Designing a minibinder against a DUF4426 protein

How can a small protein grip a surface made mostly of loops, where charged side chains and glycines mingle with scattered nonpolar groups? Any polar group it buries gives up water and needs a new partner. This is the problem posed by a site on the DUF4426 domain-containing protein of Parashewanella curva. All structures and binding effects described here come from a prediction model, not from experiments.

Target sequence: MAQNNNDPLTRRDVGMEFLDVTDKAELALDTRSRNNGMQDDTWIVKNTSNYFIDNHLLAIIKGLPADVELANASGKTQEGEFPYLRVYLEGGVIKPAATMKMQLKFIDKRKQDNSQPFSYEITLKSGHGKP

The 94-residue starting binder, which is the first lead: RRIRVYRGPPRSPDDPPGIYKAPAAAVEDAADEEVEDEELVAAAERVIRDHPELVEEAREDGRPADKELGGEIYRARISYDPDTDTVTVRLELA

Co-folded model of the target and the binder:
């Protein structure tokens, strides 16, 4: 009996499993620009651990005011409906001591044109599947 | 579309693909090196061409795939940067 060789790829899509890597990174705001209710924040993410941070990094954004949206979100988490961004990792990892940049784009729909900043919290997770 | 093929740092075969659950080996000189073996690069490109769903899945949820390339089984981790239309294939020996 010949082995059937039309099974071209093994997939690893059982269950979602995400590792919280927030404590393995240092986040620093590099630049912020605002224009007419649009805000672009560029963050530097540095791997401060002696581990590789693997591909398919997620930045989950918490604490946004109701009238502020993450315009470049990849989706919302299944639990809590937090907006998240799947962040491209050149080369597939962030090596120890290496940095990368990620950009968060917001639409600020709060009614008055005021200069009050809004805050948000970033959680970083590494993994596959839909969070 | 650009396809870049890298050789990944060493990993334990017990590490789950696509998640960072265990430390990578602490190898200071482990490097992401672009693969120069033309036959291996062509084989990886063929996998991406023959399986376009891998690129779309990488965009959405980053599913790894194992594929025999060059007589060895490589775990292929695929990522896609839509800004540059670049597919990265990271090859790790099982």
């Amino acid at each position: 009996m010949a082995q059937n060789n039309n099974d071209p790829l093994t997939r690893r899509d059982v269950g979602m499993e995400f590792l919280d890597v927030t404590d393995k990174a240092e986040l620093a705001l590099d630049t912020r620009s605002r224009n007419n209710g649009m805000q672009d924040d560029t963050w530097i993410v540095k791997n401060t651990s002696n581990y590789f941070i693997d591909n398919h990094l997620l930045a989950i954004i918490k604490g946004l005011p109701a009238d502020v949206e993450l315009a470049n979100a990849s989706g919302k988490t299944q639990e809590g409906e937090f907006p998240y961004l799947r962040v491209y990792l050149e080369g597939g990892v962030i090596k120890p001591a290496a940095t990368m940049k990620m950009q968060l784009k917001f639409i600020d729909k709060r009614k008055q044109d005021n200069s009050q900043p809004f805050s948000y919290e970033i959680t970083l997770k590494s993994g596959h599947g839909k969070p | 579309r650009r396809i870049r093929v890298y050789r990944g740092p060493p990993r334990s075969p017990d590490d789950p693909p696509g998640i960072y659950k265990a430390p990578a080996a602490a190898v200071e000189d482990a490097a992401d090196e672009e693969v120069e073996d033309e036959e291996l690069v062509a084989a990886a490109e063929r996998v991406i061409r023959d399986h376009p769903e891998l690129v779309e899945e990488a965009r959405e949820d980053g599913r790894p795939a194992d594929k025999e390339l060059g007589g060895e089984i490589y775990r292929a981790r695929i990522s896609y940067d839509p800004d540059t239309d670049t597919v990265t294939v990271r090859l790790e020996l099982a």

Edits are always in the binder, and each design is built from and compared with the current lead.

1. What follows from G to P at position 18 and Y to H at position 20? Binder G18 grazes target D54, S126 and G127, while Y20 rests on target F52. The design ranks worse and is dropped. The model cannot place it confidently. Proline may restrict the loop, or histidine may be too polar for its neighbor.

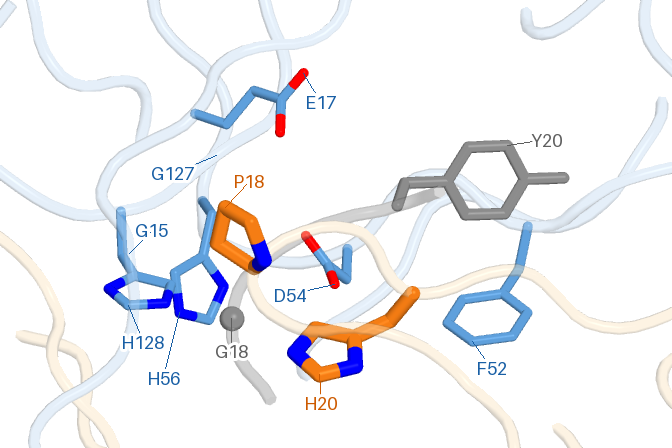
Y20H and G18P near target F52, D54 and G127, with old side chains gray, new ones orange and target residues blue. Throughout, dashed lines are the polar contacts of just the one model drawn; the text follows the consensus of the predictions, so the two can differ.

2. How do R to E at position 11 and D to P at position 81 fare? Binder R11 forms a salt bridge with target D54, and D81 lies against target Y88. The calculation disfavors the pair. No reliable complex emerges, perhaps because like charges repel or because proline disrupts the strand.

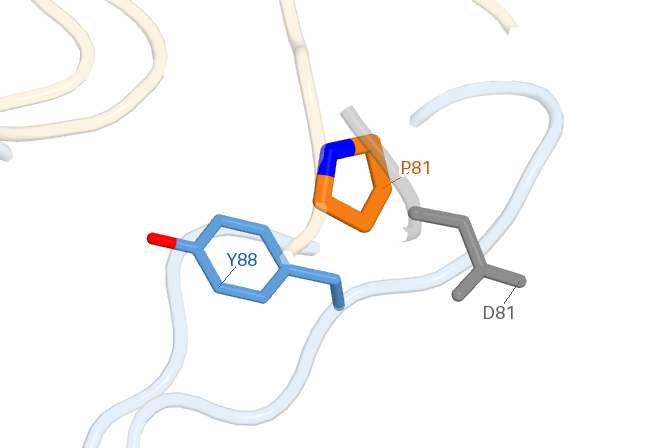
D81P beside target Y88.

3. What about P to A at position 17, P to S at position 23 and E to I at position 53? Neither loop proline has a steady partner, while the binder's helical E53 pairs with target R11. The ranking is about the same, so the lead stays. Binder A17 brushes target L19 and S126, and the other new residues make no lasting contact. The lost salt bridge seems dispensable here.

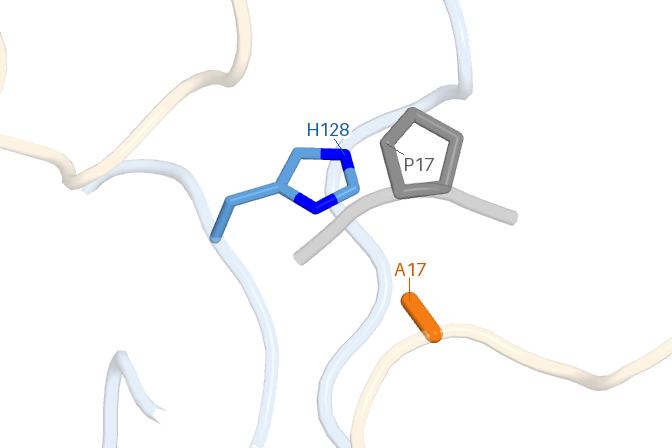
P17A near target H128, with the old binder laid onto the new pose.

4. What comes of R to M at position 4 and G to T at position 18? Binder R4 just reaches target E90, and G18 skims target D54, S126 and G127. This is a poorer predicted binder, and its placement is uncertain. As in design 1, the loop may need glycine's flexibility, though neither design isolates that edit.

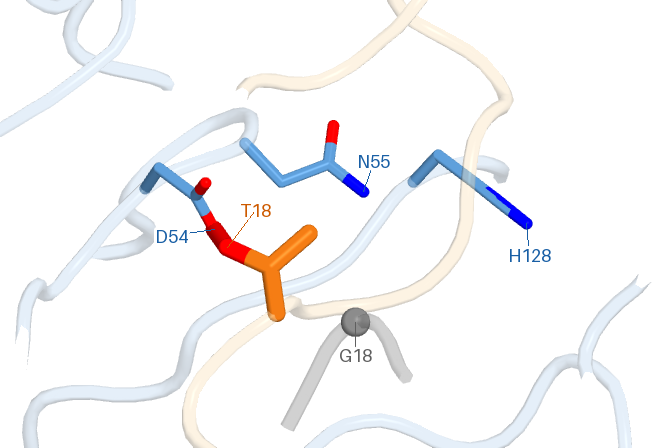
G18T near target D54, N55 and H128.

5. What does P to E at position 17 do alone? The proline has no consistent contact in the current lead. The ranking is essentially unchanged, and the edit is not kept. The glutamate grazes target V14. Elsewhere, binder D32 gains a salt bridge to target K95 while binder Y20 loses its packing against target F52, changes that may offset each other.

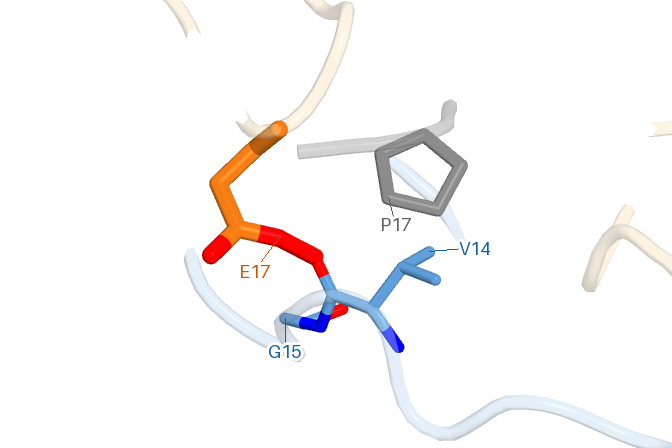
P17E near target V14 and G15, with the old binder laid onto the new pose.

6. How does the model treat R to Q at position 63 and T to Q at position 88? Binder R63 brushes target D13, and T88, on a strand, hydrogen-bonds to target Y88. The design is favored by the calculation and becomes the current lead. Binder Q63 lightly touches target R12 through G15, H128 and G129. Binder Q88 keeps the bond to target Y88, nestles against it and G91, and bonds to the G91 backbone. Glutamine's long, neutral side chain plausibly suits exposed loop backbone, though the credit cannot be divided.

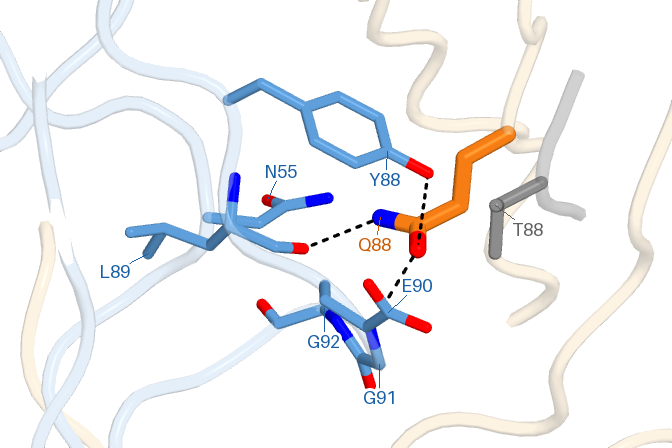
T88Q beside target Y88 and the L89 to G92 loop.

7. What happens with P to E at position 17, D to N at position 32 and D to N at position 66? Binder P17 now rests on target E17, and D32 skirts target G91 to V93 and K95. Binder D66 pairs its backbone with target T10 and its charge with target R12. The design ranks far worse, and the model cannot settle on an arrangement. Possible causes include removing acids near positive partners and placing glutamate beside target E17.

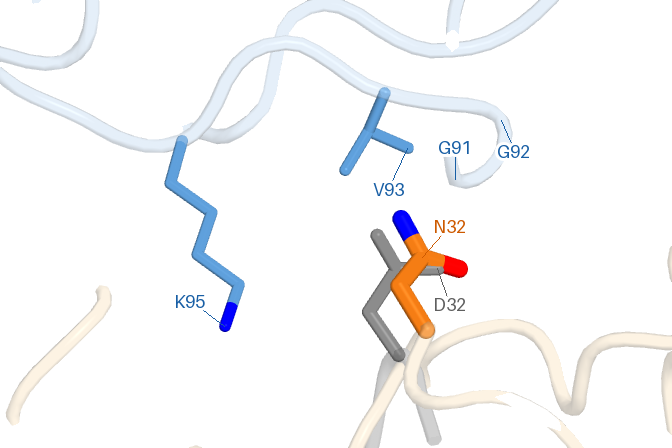
D32N near target G91, G92, V93 and K95.

8. Where do A to M at position 22 and R to D at position 75 leave the design? Binder A22 sits against target F52, and R75 against the like-charged target R12. The pair is computed to be strongly unfavorable, with no dependable structure for the complex. Charge reversal looks sensible on paper, but methionine may crowd target F52 or aspartate may unsettle the binder's strand.

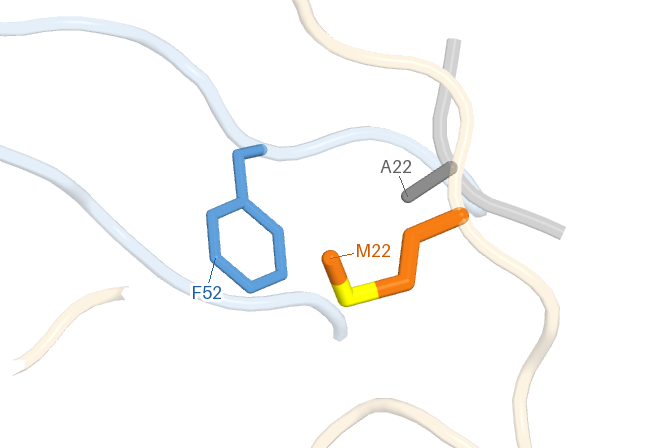
A22M beside target F52.

9. What is the effect of Y to F at position 6, Y to I at position 20 and A to I at position 65? Binder Y6 lies over target G91. Binder Y20 pairs backbones with target F52 and leans on F52 and D54, while A65 grazes target L9, T10 and R11. The result is a far better predicted binder and takes over as the current lead. Binder F6 and I20 keep their predecessors' contacts, I65 fits against target L9 and R11, and binder D32 gains a salt bridge to target K95. Fuller nonpolar packing and fewer hydroxyls to bury may both contribute.

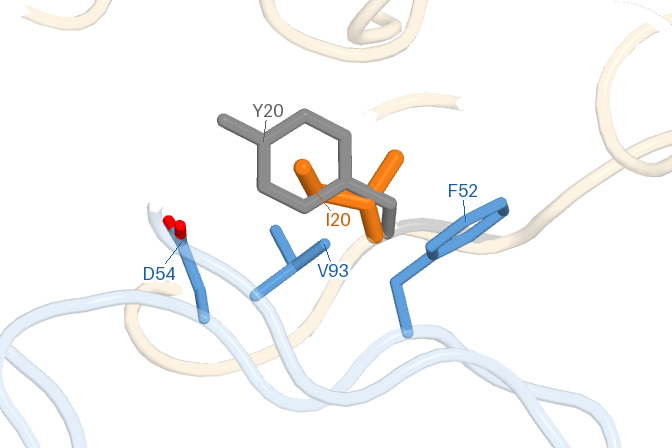
Y20I beside target F52, D54 and V93.

10. Does Y to H at position 80 matter? This strand tyrosine has only glancing contact with target Y88. The design ranks worse and is set aside. Histidine makes the same faint contact, so the interface offers no explanation.

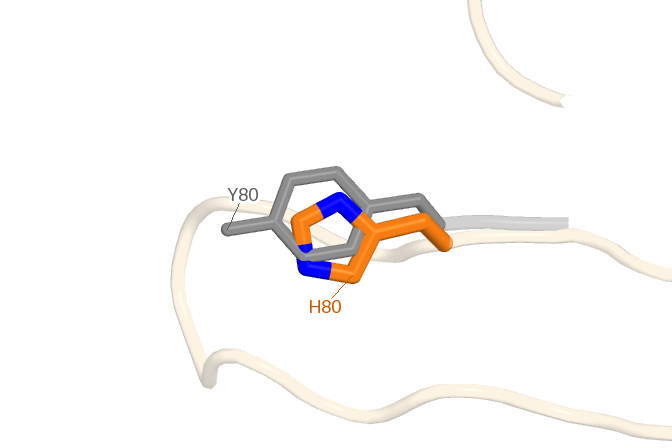
Y80H, with no target residue close enough to be drawn.

11. How do R to K at position 4 and P to R at position 17 play out? Binder R4 now has a salt bridge to target E90, and P17 lies against target E17. By the model, this design is far less likely to bind. Both new side chains form salt bridges with those partners. However, binder R11 loses target D54, and binder G18 loses its backbone bonds to target D54 and S126. The loop's new charge pair may come at the cost of its fit.

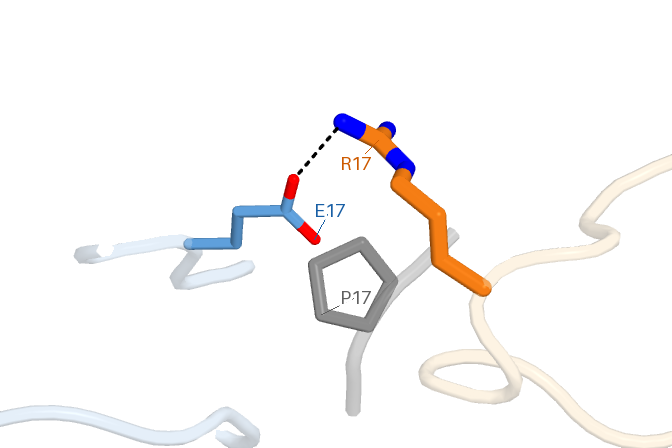
P17R beside target E17, with the old binder laid onto the new pose.

12. What results from F to S at position 6 and Q to L at position 88? Binder F6 covers target G91, while Q88 hydrogen-bonds to target Y88 and the backbone of L89 and G91. The calculation strongly disfavors the pair. Serine scarcely reaches target G91, and leucine retains contact with target Y88 and G91 but cannot make glutamine's hydrogen bonds. This loop probably wants both cover and polar partners.

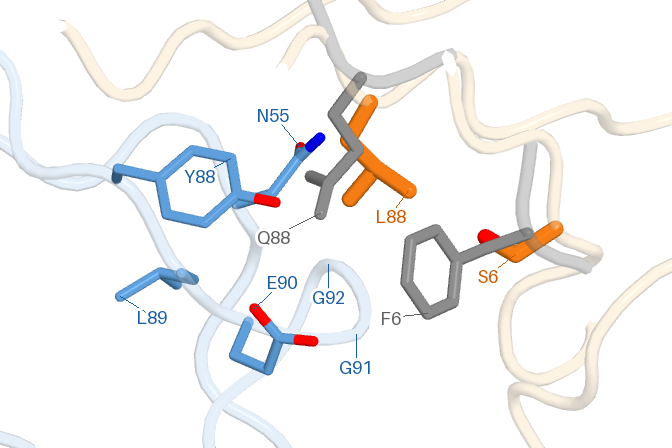
Q88L and F6S near target Y88 and the L89 to G92 loop.

13. And F to W at position 6 with D to S at position 61? Binder F6 lies on target G91, and the helical D61 hydrogen-bonds to target G129 and touches K130. The design ranks far worse. Tryptophan spreads over target E90 and G91, serine only grazes target R86, and the binder shifts, losing salt bridges to target R11. Extra bulk or a lost anchor could be responsible.

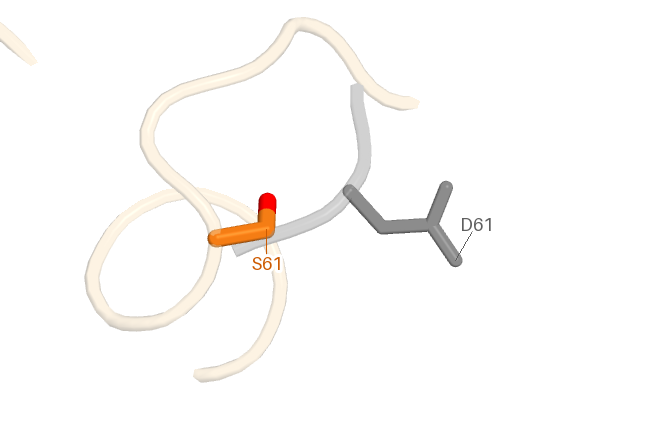
D61S, with the old binder laid onto the new pose and no target residue close enough to be drawn.

14. What does P to A at position 17 do by itself in the current lead? The proline ring rests against target E17. The edit is computed to be strongly unfavorable. Alanine hardly reaches that residue, binder R11 loses its bridge to target D54, and binder I20 loses its packing against target F52. Proline probably braces the loop once it engages the target, which would explain why replacements were tolerated in designs 3 and 5, before that contact formed.

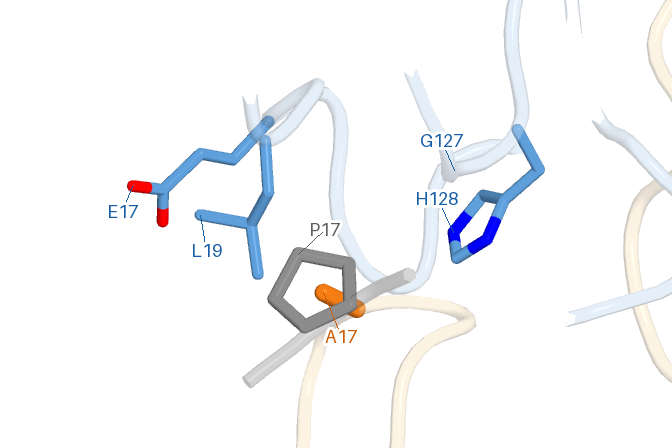
P17A near target E17, L19, G127 and H128.

15. How does R to I at position 59 fare? The backbone of this helical arginine hydrogen-bonds to target R86. The design ranks better and is now the current lead. Isoleucine only brushes target H56 and R86. Binder V47 gains contact with target L9, and binder D61 replaces E53 as a partner of target R11. Removing a positive charge near target R86 may let the helix settle differently.

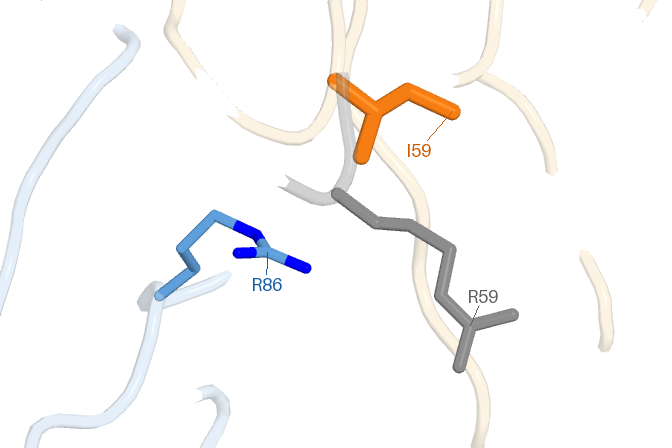
R59I beside target R86.

16. What about L to R at position 54, K to M at position 67 and R to Y at position 77? Binder L54 lies against target L9 and R11, K67 against target D7 and L9, and R77 faintly touches target D54 and N55. The combination is disfavored by the calculation. Binder R54 bridges to target D7, R54 and M67 both contact target L9, and Y77 meets target H128. Yet binder P64 loses its backbone bond to target R12, suggesting that the new contacts disturb the backbone pairing.

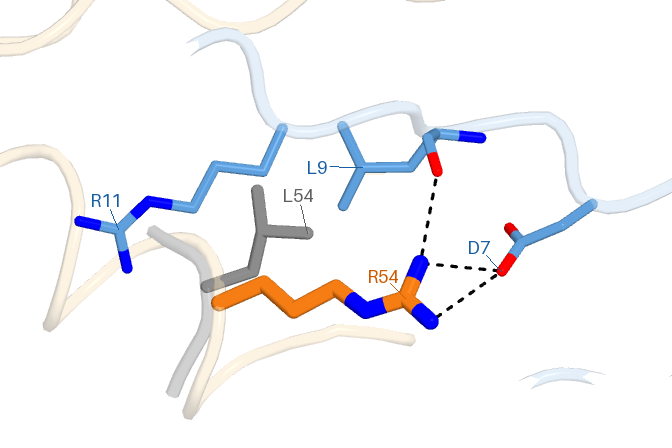
L54R near target D7, L9 and R11.

17. What changes with D to A at position 81? The aspartate sits on a strand against target Y88. The design is far less likely to bind, by the model. Alanine still touches target Y88, and the loss of binder K67's contact with target D7 does little to explain so large a drop. The aspartate may support the binder's own structure.

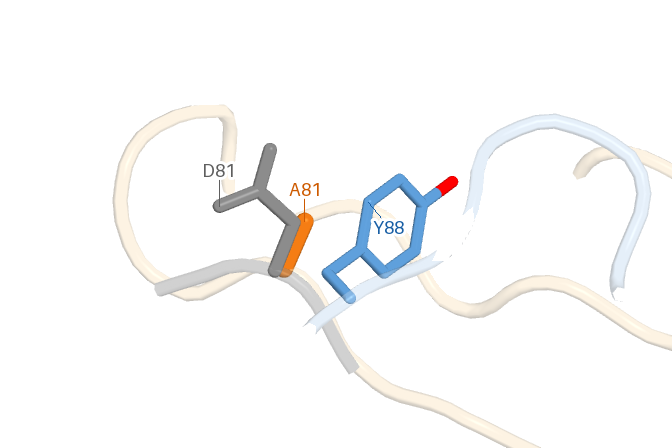
D81A beside target Y88.

18. How are R to K at position 4 and R to Y at position 75 received? Binder R4 pairs with target E90, and R75 remains near the positive target R12. The design ranks far worse. Lysine keeps the salt bridge, tyrosine grazes target L9, and the binder moves, giving up contacts with target L9 and G129. As in design 8, removing an apparent repulsion brings no net gain, though a second edit again clouds the cause.

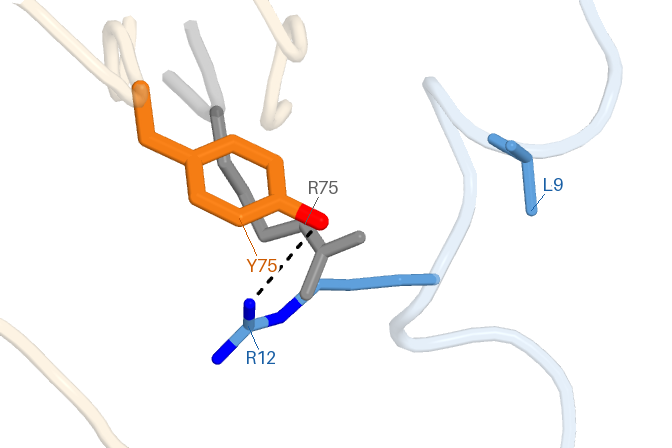
R75Y near target L9 and R12.

19. What follows from I to Y at position 20 and I to R at position 59, both starting residues? Binder I20 contacts target F52 and D54, while I59 skims target H56 and R86. This is a far poorer predicted binder. Tyrosine keeps its backbone bond to target F52 but trades D54 for V93, arginine grazes target S74 and R86, and binder D61 loses its bridge to target R11. The drop agrees with design 15 on position 59 but leaves the share of position 20 unresolved.

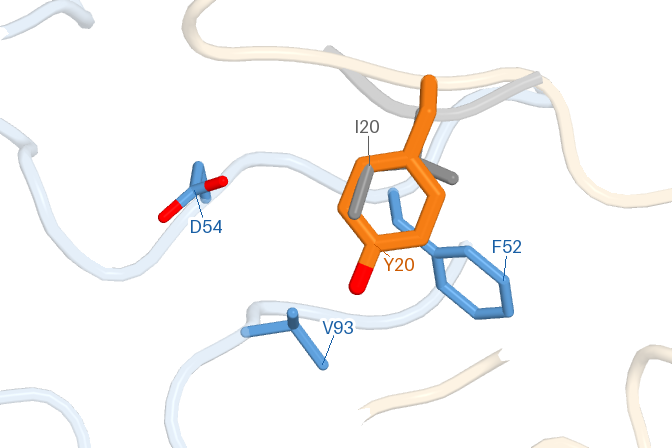
I20Y beside target F52, D54 and V93.

The best overall is design 15, which carries F6, I20, I59, Q63, I65 and Q88. It ranks far better than the starting binder, and its interface is confidently predicted.

Final sequence: RRIRVFRGPPRSPDDPPGIIKAPAAAVEDAADEEVEDEELVAAAERVIRDHPELVEEAIEDGQPIDKELGGEIYRARISYDPDTDTVQVRLELA

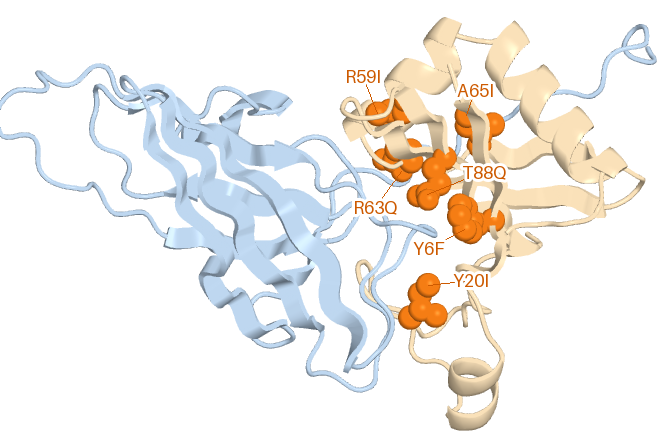
The final complex, with the target pale blue, the binder pale orange and side chains that differ from the start as orange spheres.

What does this target want? The predictions favor nonpolar cover for its exposed hydrophobic residues, with binder P9, I20, A22, V27 and A31 around target F52, and binder V47, L54 and I65 around target L9. They also favor backbone pairing: binder G18 with target D54, I20 with F52, D61 with G129, P64 with R12, and D66 with T10. Along the target's loops, the preferred design offers phenylalanine at position 6 and neutral hydrogen-bonding glutamines at 63 and 88. Its acids at 32, 57, 61 and 66 face the target's positive groups, and its arginines at 4, 11 and 90 face target E90 and D54.

Single edits give the firmest guidance: the predictions favor isoleucine over arginine at binder position 59, and keeping P17, Y80 and D81. Combined edits suggest avoiding substitutions at binder G18 and R75, added bulk at A22, and a much smaller or larger residue at position 6. Above all, the predictions discourage gaining a salt bridge at the expense of backbone pairing.